Q: How does an antibody grip a surface where aromatic rings sit among charged side chains and exposed loop backbone? That is the problem posed by this site on an archaeal acylphosphatase.

The target sequence is MSQKKRLKAYVSGRVQGVFFRWETRKLSKELGLTGFVKNLRDGRVEVVAEGEKKKLEKLLRFLHKGPKHARVSDVDVSWNSYKDEYSSFKIAY

The starting antibody Fv is VH: QVQLVQSGAEVKKPGASVKVSCKASGYTFTDYYMNWMRQAPGQGLEWMGWISVGDGFATYADKFQGRVTFTLDTSISTAYMELSRLRSDDTAVYYCARSADDEEIEGAFDIWGQGTLVTVSS VL: DVVMTQSPLSLPVTLGQPASISCRSSQSVVSIYNLSSLHWYLQKPGQSPQLLIYEDSNRFSGVPDRFSGSGSGTDFTLKISRVEAEDVGVYYCMQQLSSTFTFGQGTKLEIK

The predicted pose of the binder on its target:
């Protein structure tokens, strides 16, 4: 029914130390997505997710808002083919 | 060994302030959140808020907003909770507890301090 | 304004028998942005609380396998398959809703 895709995003702003990774993982699991979320040393959050395009679009809308205490200034997004690379959604390090 | 060690018991009069310390050891202090709870005698646990040790951002439960302040001294791996305008119903054991910023415990409180009794009496 | 209701509040149990503690949240999860997890703690007499179960059903390191957590949404259960003397204390559930936390009232488990 829905085409499967791969989404990669870099989220900028006040996005670390505000439970961003927790909410991202929890939402992605509820949406049936696989992939990871990671804090980068430069202060950004990296997200890679695979699954139904409609579900990935819901995740992307969340990434533009972030958790309650986040202040998202930018989301740098790219779309790619589904690779079935991940078996779950994890916080990476 | 990972542990949180809190300051000793305090006796205060109504209207005063109290500042409880929580010293961390055995882990990278700045990688975690520090949560504060209290437990009145014979009562349950109550969450007061947290501070992100890495950047100093704090949030407080609505009940305590305006009376509580969380601060840090990262040079000595210590978190502080200050509660002002004390009332007799602020008599409680106050706890610090860290929460993980990683996947293993996902926000649960894995290490707790020993508790600090604060007694507010006239 | 989440309220976590534990049941029972007092739980006298015979050694070796099972025990079950219920935790119910007043918050219904209605949208994908209202995500929650449930954690369980034990406070033994005279001690600080200790983590038992995190994220609904995962046993924390060192917790015996006689402890199990289950449930989802608004209804959660902690079970002890065979109560031992060391299990005495007050059990708390705690709901995590993103960056905020709410404890239940506690369930005092005693050996009768």
């Amino acid at each position: 029914m829905s085409q499967k895709k791969r989404l990669k995003a870099y989220v900028s702003g006040r996005v670390q130390g505000v439970f961003f990774r927790w909410e991202t993982r929890k939402l992605s699991k509820e949406l049936g997505l696989t992939g990871f979320v990671k804090n980068l040393r430069d202060g950004r959050v990296e997200v890679v997710a695979e699954g139904e395009k409609k579900k990935l679009e819901k995740l992307l809308r969340f990434l533009h808002k972030g958790p309650k205490h986040a202040r998202v200034s930018d989301v740098d997004v790219s779309w790619n083919s589904y690779k079935d690379e991940y078996s779950s959604f994890k916080i990476a390090y | 060994q990972v542990q949180l060690v809190q300051s000793g018991a305090e006796v205060k009069k109504p209207g005063a302030s109290v500042k409880v310390s929580c010293k961390a050891s055995g882990y990278t202090f700045t990688d975690y959140y520090m949560n504060w709870m209290r437990q009145a005698p014979g009562q349950g646990l109550e969450w007061m808020g947290w501070i992100s040790v890495g950047d100093g951002f704090a949030t407080y439960a609505d009940k305590f907003q305006g009376r509580v302040t969380f601060t840090l001294d990262t040079s000595i791996s210590t978190a502080y909770m200050e509660l002002s305008r004390l009332r007799s119903d602020d008599t409680a054991v106050y706890y610090c507890a860290r929460s993980a910023d990683d996947e293993e415990i996902e926000g649960a409180f894995d290490i707790w301090g020993q508790g600090t009794l604060v007694t507010v009496s006239s | 304004d989440v309220v976590m209701t534990q049941s029972p509040l007092s739980l006298p149990v015979t050694l070796g028998q099972p025990a079950s503690i219920s935790c119910r949240s007043s918050q219904s999860v209605v949208s994908i942005y209202n995500l929650s997890s449930l954690h369980w703690y034990l406070q033994k007499p005279g001690q600080s609380p200790q983590l038992l179960i995190y994220e609904d059903s995962n046993r924390f390191s060192g917790v015996p396998d006689r402890f199990s957590g289950s449930g989802s949404g608004t209804d959660f259960t902690l079970k002890i398959s065979r109560v031992e003397a060391e299990d005495v204390g007050v059990y708390y559930c705690m709901q995590q809703l993103s960056s905020t936390f709410t404890f239940g009232q506690g369930t005092k488990l005693e050996i009768k």

A: It has to cover the rings while giving any buried polar groups partners in place of water. Every structure and outcome here reflects how a prediction model sees the interface, and none is a laboratory measurement. Numbering is sequential along each chain; antibody residues are marked heavy or light, and the rest are the target's. Each design is compared with its parent, the best so far.

Q: What does heavy S52G with light Q96V do?

A: It ranks far lower. In the parent, heavy S52 grazes G17 in a target loop, and light Q96 rests against W22 on a helix. The variant has no reliable pose, so neither substitution can be singled out.

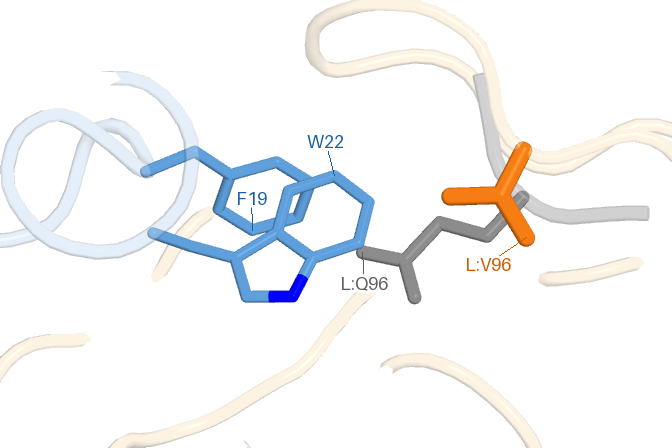
Light Q96V is shown near target F19 and W22, with the old side chain gray, the new one orange and target residues blue. Each close-up shows one of several predicted models, with close polar atoms joined by dashes; the text goes by what most predictions agree on, which may be fewer bonds.

Q: And heavy S52I alone?

A: It is predicted to impair binding, and the antibody's placement becomes uncertain. A branched side chain may crowd G17, which serine only brushes.

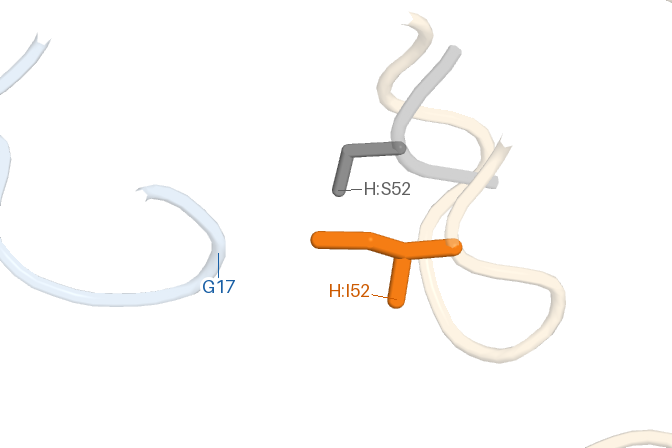
Heavy S52I is shown beside target G17.

Q: What about heavy D55S?

A: This is predicted to improve binding and becomes the parent. Either side chain at this CDR-H2 position merely skims Q16 and G17, while heavy D101 gains packing against R21 and W22. Shedding a charge with no evident partner may help, though the local contacts don't explain the gain.

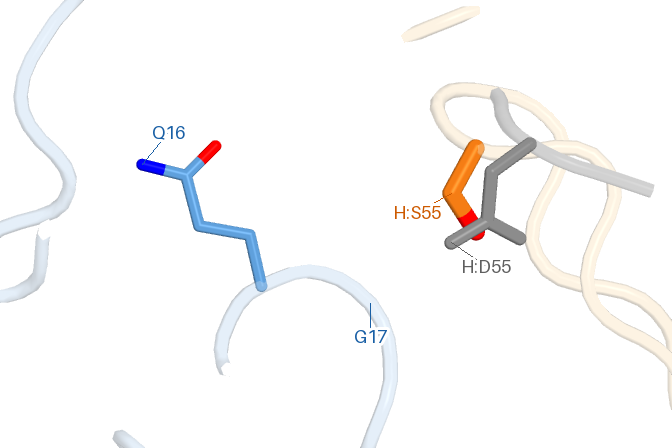
Heavy D55S is shown with target Q16 and G17.

Q: How does heavy A100G with light S37A fare?

A: It ranks higher, and both substitutions are kept. Heavy position 100 has no lasting target contact either way. Light A37 gives up serine's hydrogen bond to K26, but light L35 gains packing on W22 and E23, and light E55 hydrogen-bonds to W22. The light chain may settle better against the helix.

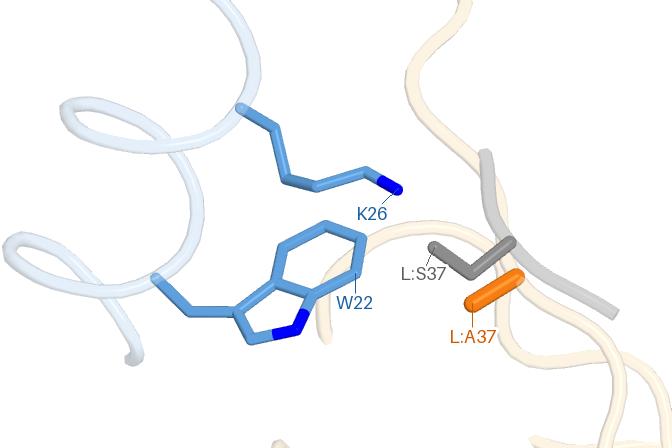
Light S37A is shown with target W22 and K26.

Q: What happens with heavy W50L/F57M and light L35F?

A: They are predicted to diminish binding sharply, leaving no dependable pose. In the parent, heavy W50 lies against F19, heavy F57 against R14, V18 and H69, and light L35 along the helix. The replacements are still hydrophobic, so shape probably matters.

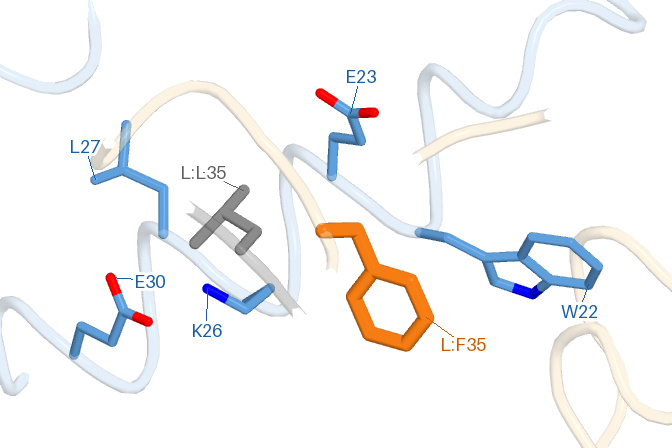
Light L35F is shown with target W22, E23, K26, L27 and E30.

Q: And heavy G54N/E104T/I105N?

A: This set is predicted to boost binding and carries forward. None of the old residues touches the target steadily. Now heavy N105 in CDR-H3 packs against and hydrogen-bonds to R25, heavy N54 brushes Q16 and G17, and heavy T104 stays free. Light E55 trades its W22 hydrogen bond for a salt bridge to R25, and heavy F57 leaves R14. An amide suits arginine better than isoleucine does, though its contribution isn't isolated.

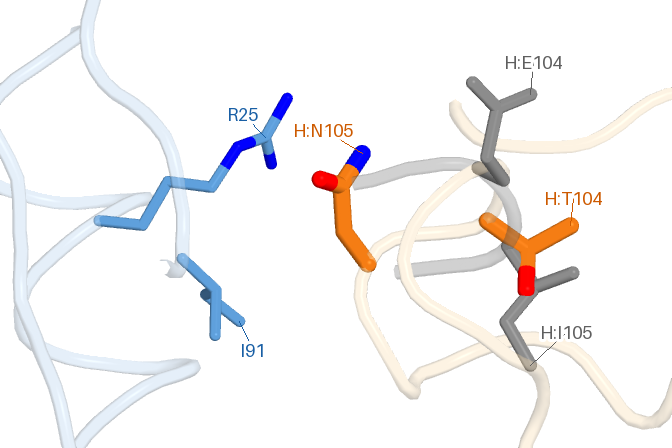
Heavy I105N/E104T is shown with target R25 and I91, the old binder overlaid on the new pose.

Q: What about heavy Y33A with light Q96L/S98L?

A: The design ranks far lower and cannot be placed with confidence. In the parent, heavy Y33 packs against G17 and F19 and hydrogen-bonds to the backbone of V18 and F19. Light Q96 meets W22, and light S98 hydrogen-bonds to E23. The new side chains cannot form such bonds, a plausible cost.

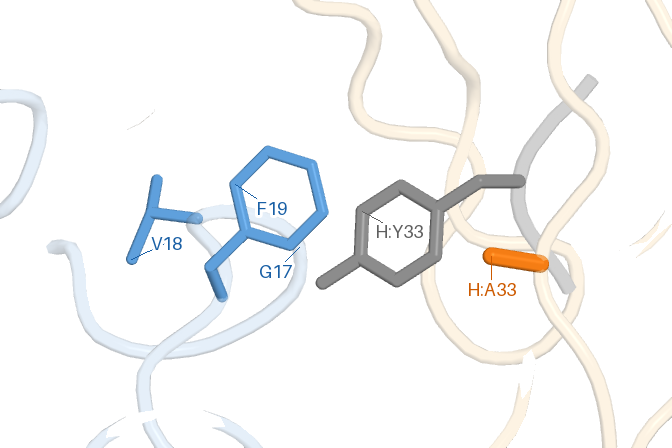
Heavy Y33A is shown with target G17, V18 and F19.

Q: How does heavy S55W with light N34R compare?

A: It ranks lower. Heavy W55 hydrogen-bonds to the backbone of Q16, which serine only grazes, and heavy S52 gains a bond to the G17 backbone. Light position 34 has no steady contact either way. These contacts don't account for the decline.

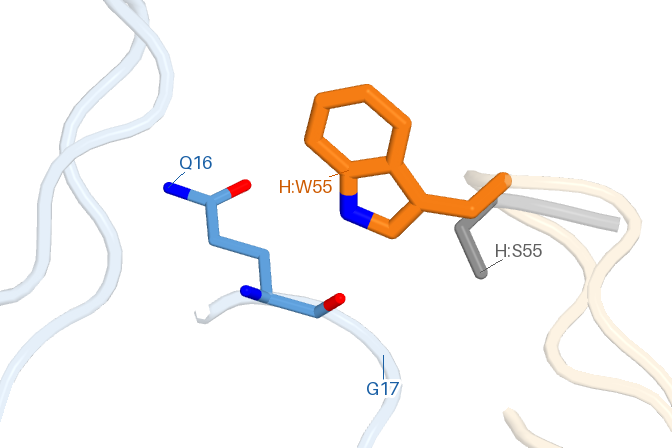
Heavy S55W is shown with target Q16 and G17.

Q: And light L35W/E55W/Q96M?

A: They are predicted to impair binding severely, with no trustworthy pose. The parent's light L35 contacts E23, K26 and L27, light E55 pairs with R25, and light Q96 meets W22. Added bulk and a lost salt bridge could both contribute.

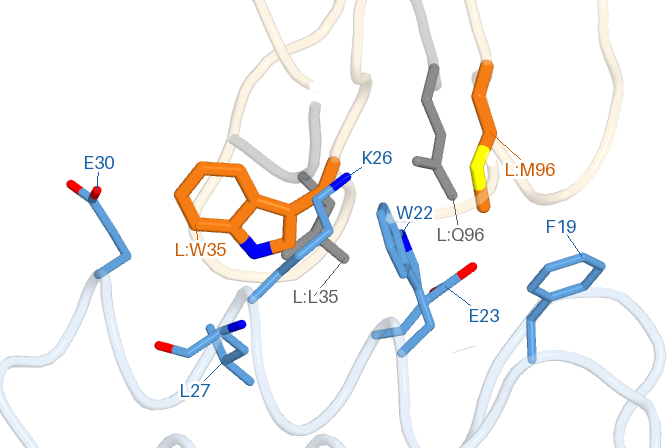
Light L35W/Q96M is shown with target residues including F19, W22, K26 and L27.

Q: What does heavy S52H with light Y33H/Q96M do?

A: It ranks far lower. The original residues pack against G17, L27 and W22 respectively, so separate parts of the interface change together. Without a reliable new pose, the cause stays open.

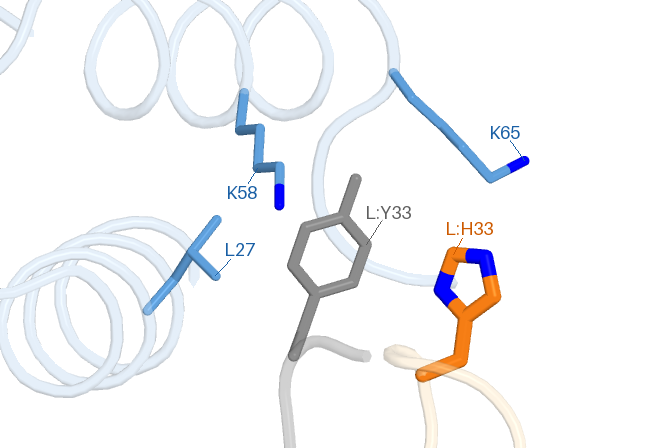
Light Y33H is overlaid on the parent's pose near target L27, K58 and K65.

Q: What about heavy N105V/E106F with light S36T?

A: This is predicted to diminish binding greatly, and the pose is uncertain. In the parent, heavy N105 hydrogen-bonds to R25, while heavy E106 forms a salt bridge with R21, packs against I91 and Y93, and hydrogen-bonds to Y93. Light S36 makes a backbone hydrogen bond to K26. Hydrophobic replacements probably suit the arginines poorly.

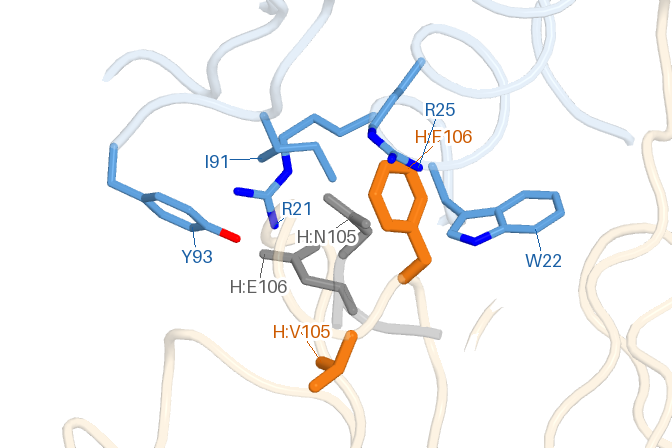
Heavy N105V/E106F is overlaid on the parent's pose near target R21, W22, R25, I91 and Y93.

Q: And heavy W50M with light A37D/S98Y?

A: That design ranks far lower, with no clear placement. It removes the heavy W50 ring from F19, puts a charge where light A37 skims W22 and K26, and enlarges light S98, the hydrogen-bond partner of E23. Any of these could hurt.

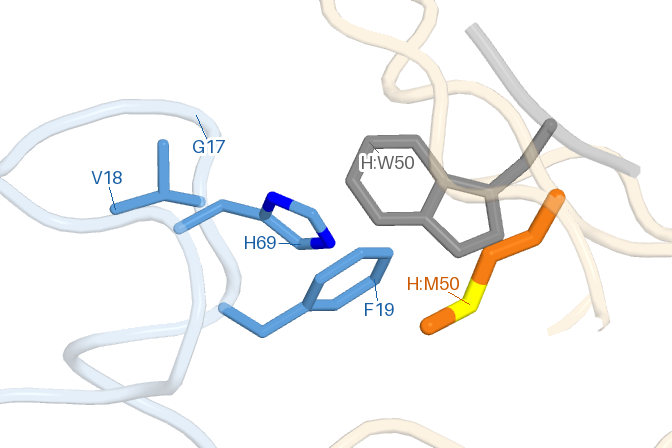
Heavy W50M is shown with target G17, V18, F19 and H69.

Q: How does heavy D31P/G107A with light Y33F fare?

A: It is predicted to impair binding. Heavy position 31 still grazes R21, heavy A107 meets W22 more fully than glycine, and the ring at light position 33 moves from L27 to F62 and K65. Despite other gains, including a hydrogen bond from heavy T59 to H69, heavy N105 loses packing on R25 and light S98 on E23. Those losses may outweigh the additions.

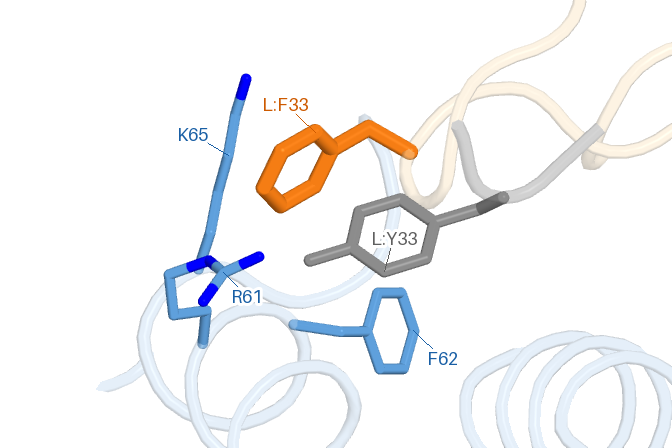
Light Y33F is shown with target R61, F62 and K65, the old binder overlaid on the new pose.

Q: What about heavy Y32H/V53I?

A: The pair is predicted to improve binding and becomes the parent. Heavy H32 in CDR-H1 packs against Y93, whereas the old tyrosine has no steady contact, and neighbouring heavy D31 gains a salt bridge to R21. Heavy position 53 stays off the target, though an indirect contribution is possible.

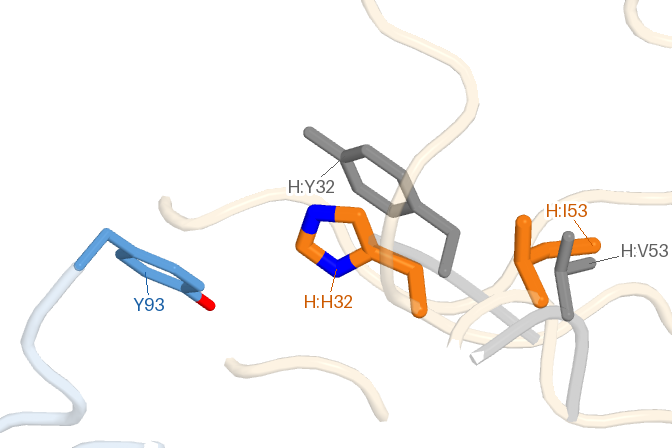
Heavy Y32H/V53I is shown with target Y93.

Q: And light Q96M/S99L?

A: It ranks far lower. Light M96 keeps the W22 contact and adds F19, while light L99 meets F19 as serine does. Other contacts appear at K68 and H69, but the heavy D31 salt bridge disappears, along with hydrogen bonds from heavy N54 to Q16 and light S98 to E23. Extra packing seems a poor trade for these polar pairings.

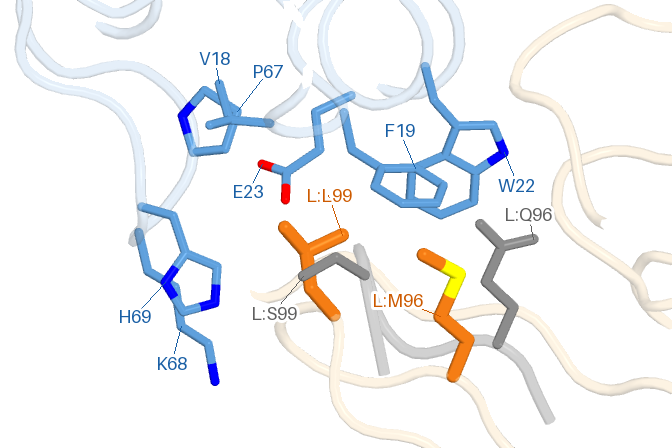
Light Q96M/S99L is shown with target residues including F19, W22, E23 and H69.

Q: What does heavy S52G/N54R do?

A: It is predicted to diminish binding sharply. Glycine loosens the packing against G17, and arginine lies against Q16 without asparagine's hydrogen bond. Heavy D31 also loses its salt bridge to R21, suggesting that the disturbance spreads.

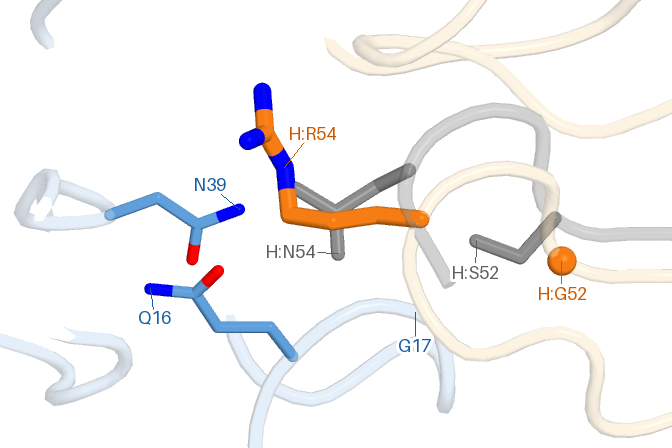
Heavy S52G/N54R is shown with target Q16, G17 and N39.

Q: And heavy S52Q alone?

A: It ranks far lower. Glutamine still packs against G17, but heavy Y33 loses its hydrogen bonds to the V18 and F19 backbone, and heavy D31 its salt bridge. The longer side chain may push the target loop out of register.

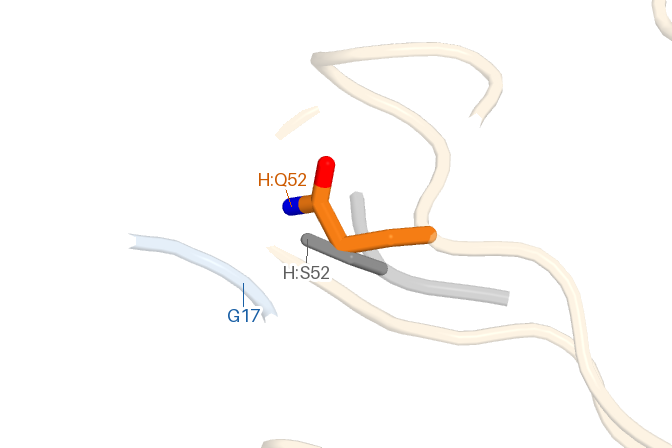
Heavy S52Q is shown beside target G17.

Q: Which design is best overall?

A: The one carrying heavy Y32H/V53I/G54N/D55S/A100G/E104T/I105N and light S37A. It ranks far higher than the start, and its interface is confidently predicted.

Its sequence is VH: QVQLVQSGAEVKKPGASVKVSCKASGYTFTDHYMNWMRQAPGQGLEWMGWISINSGFATYADKFQGRVTFTLDTSISTAYMELSRLRSDDTAVYYCARSGDDETNEGAFDIWGQGTLVTVSS VL: DVVMTQSPLSLPVTLGQPASISCRSSQSVVSIYNLSALHWYLQKPGQSPQLLIYEDSNRFSGVPDRFSGSGSGTDFTLKISRVEAEDVGVYYCMQQLSSTFTFGQGTKLEIK

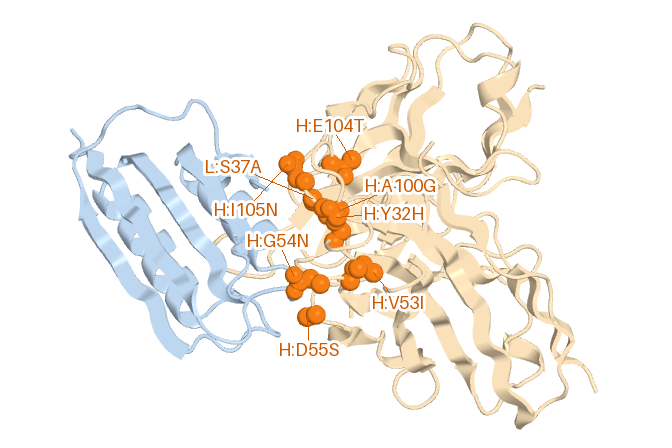
The whole final complex is shown with the target pale blue, the binder pale orange and side chains that differ from the start as orange spheres.

Q: What does this target want from a binder?

A: The predictions favor aromatic cover for the G17 to F19 loop from heavy Y33, W50 and F57 and light F101, with heavy Y33 also bonding to its backbone. Nearby, they favor compact polar residues: heavy S52, N54 and S55. Along the helix, the favored design has light L35 for packing, light Q96 against W22 and the light S98 hydroxyl at E23. Acids and an amide meet the arginines, with heavy D31 and E106 at R21, and light E55 and heavy N105 at R25. Heavy H32 adds a ring against Y93.

The predictions argue against enlarging heavy S52, reshaping the aromatic cover or exchanging polar partners for hydrophobic bulk. Only heavy positions 52 and 55 are varied alone, so the other preferences are inferred from contacts and grouped substitutions.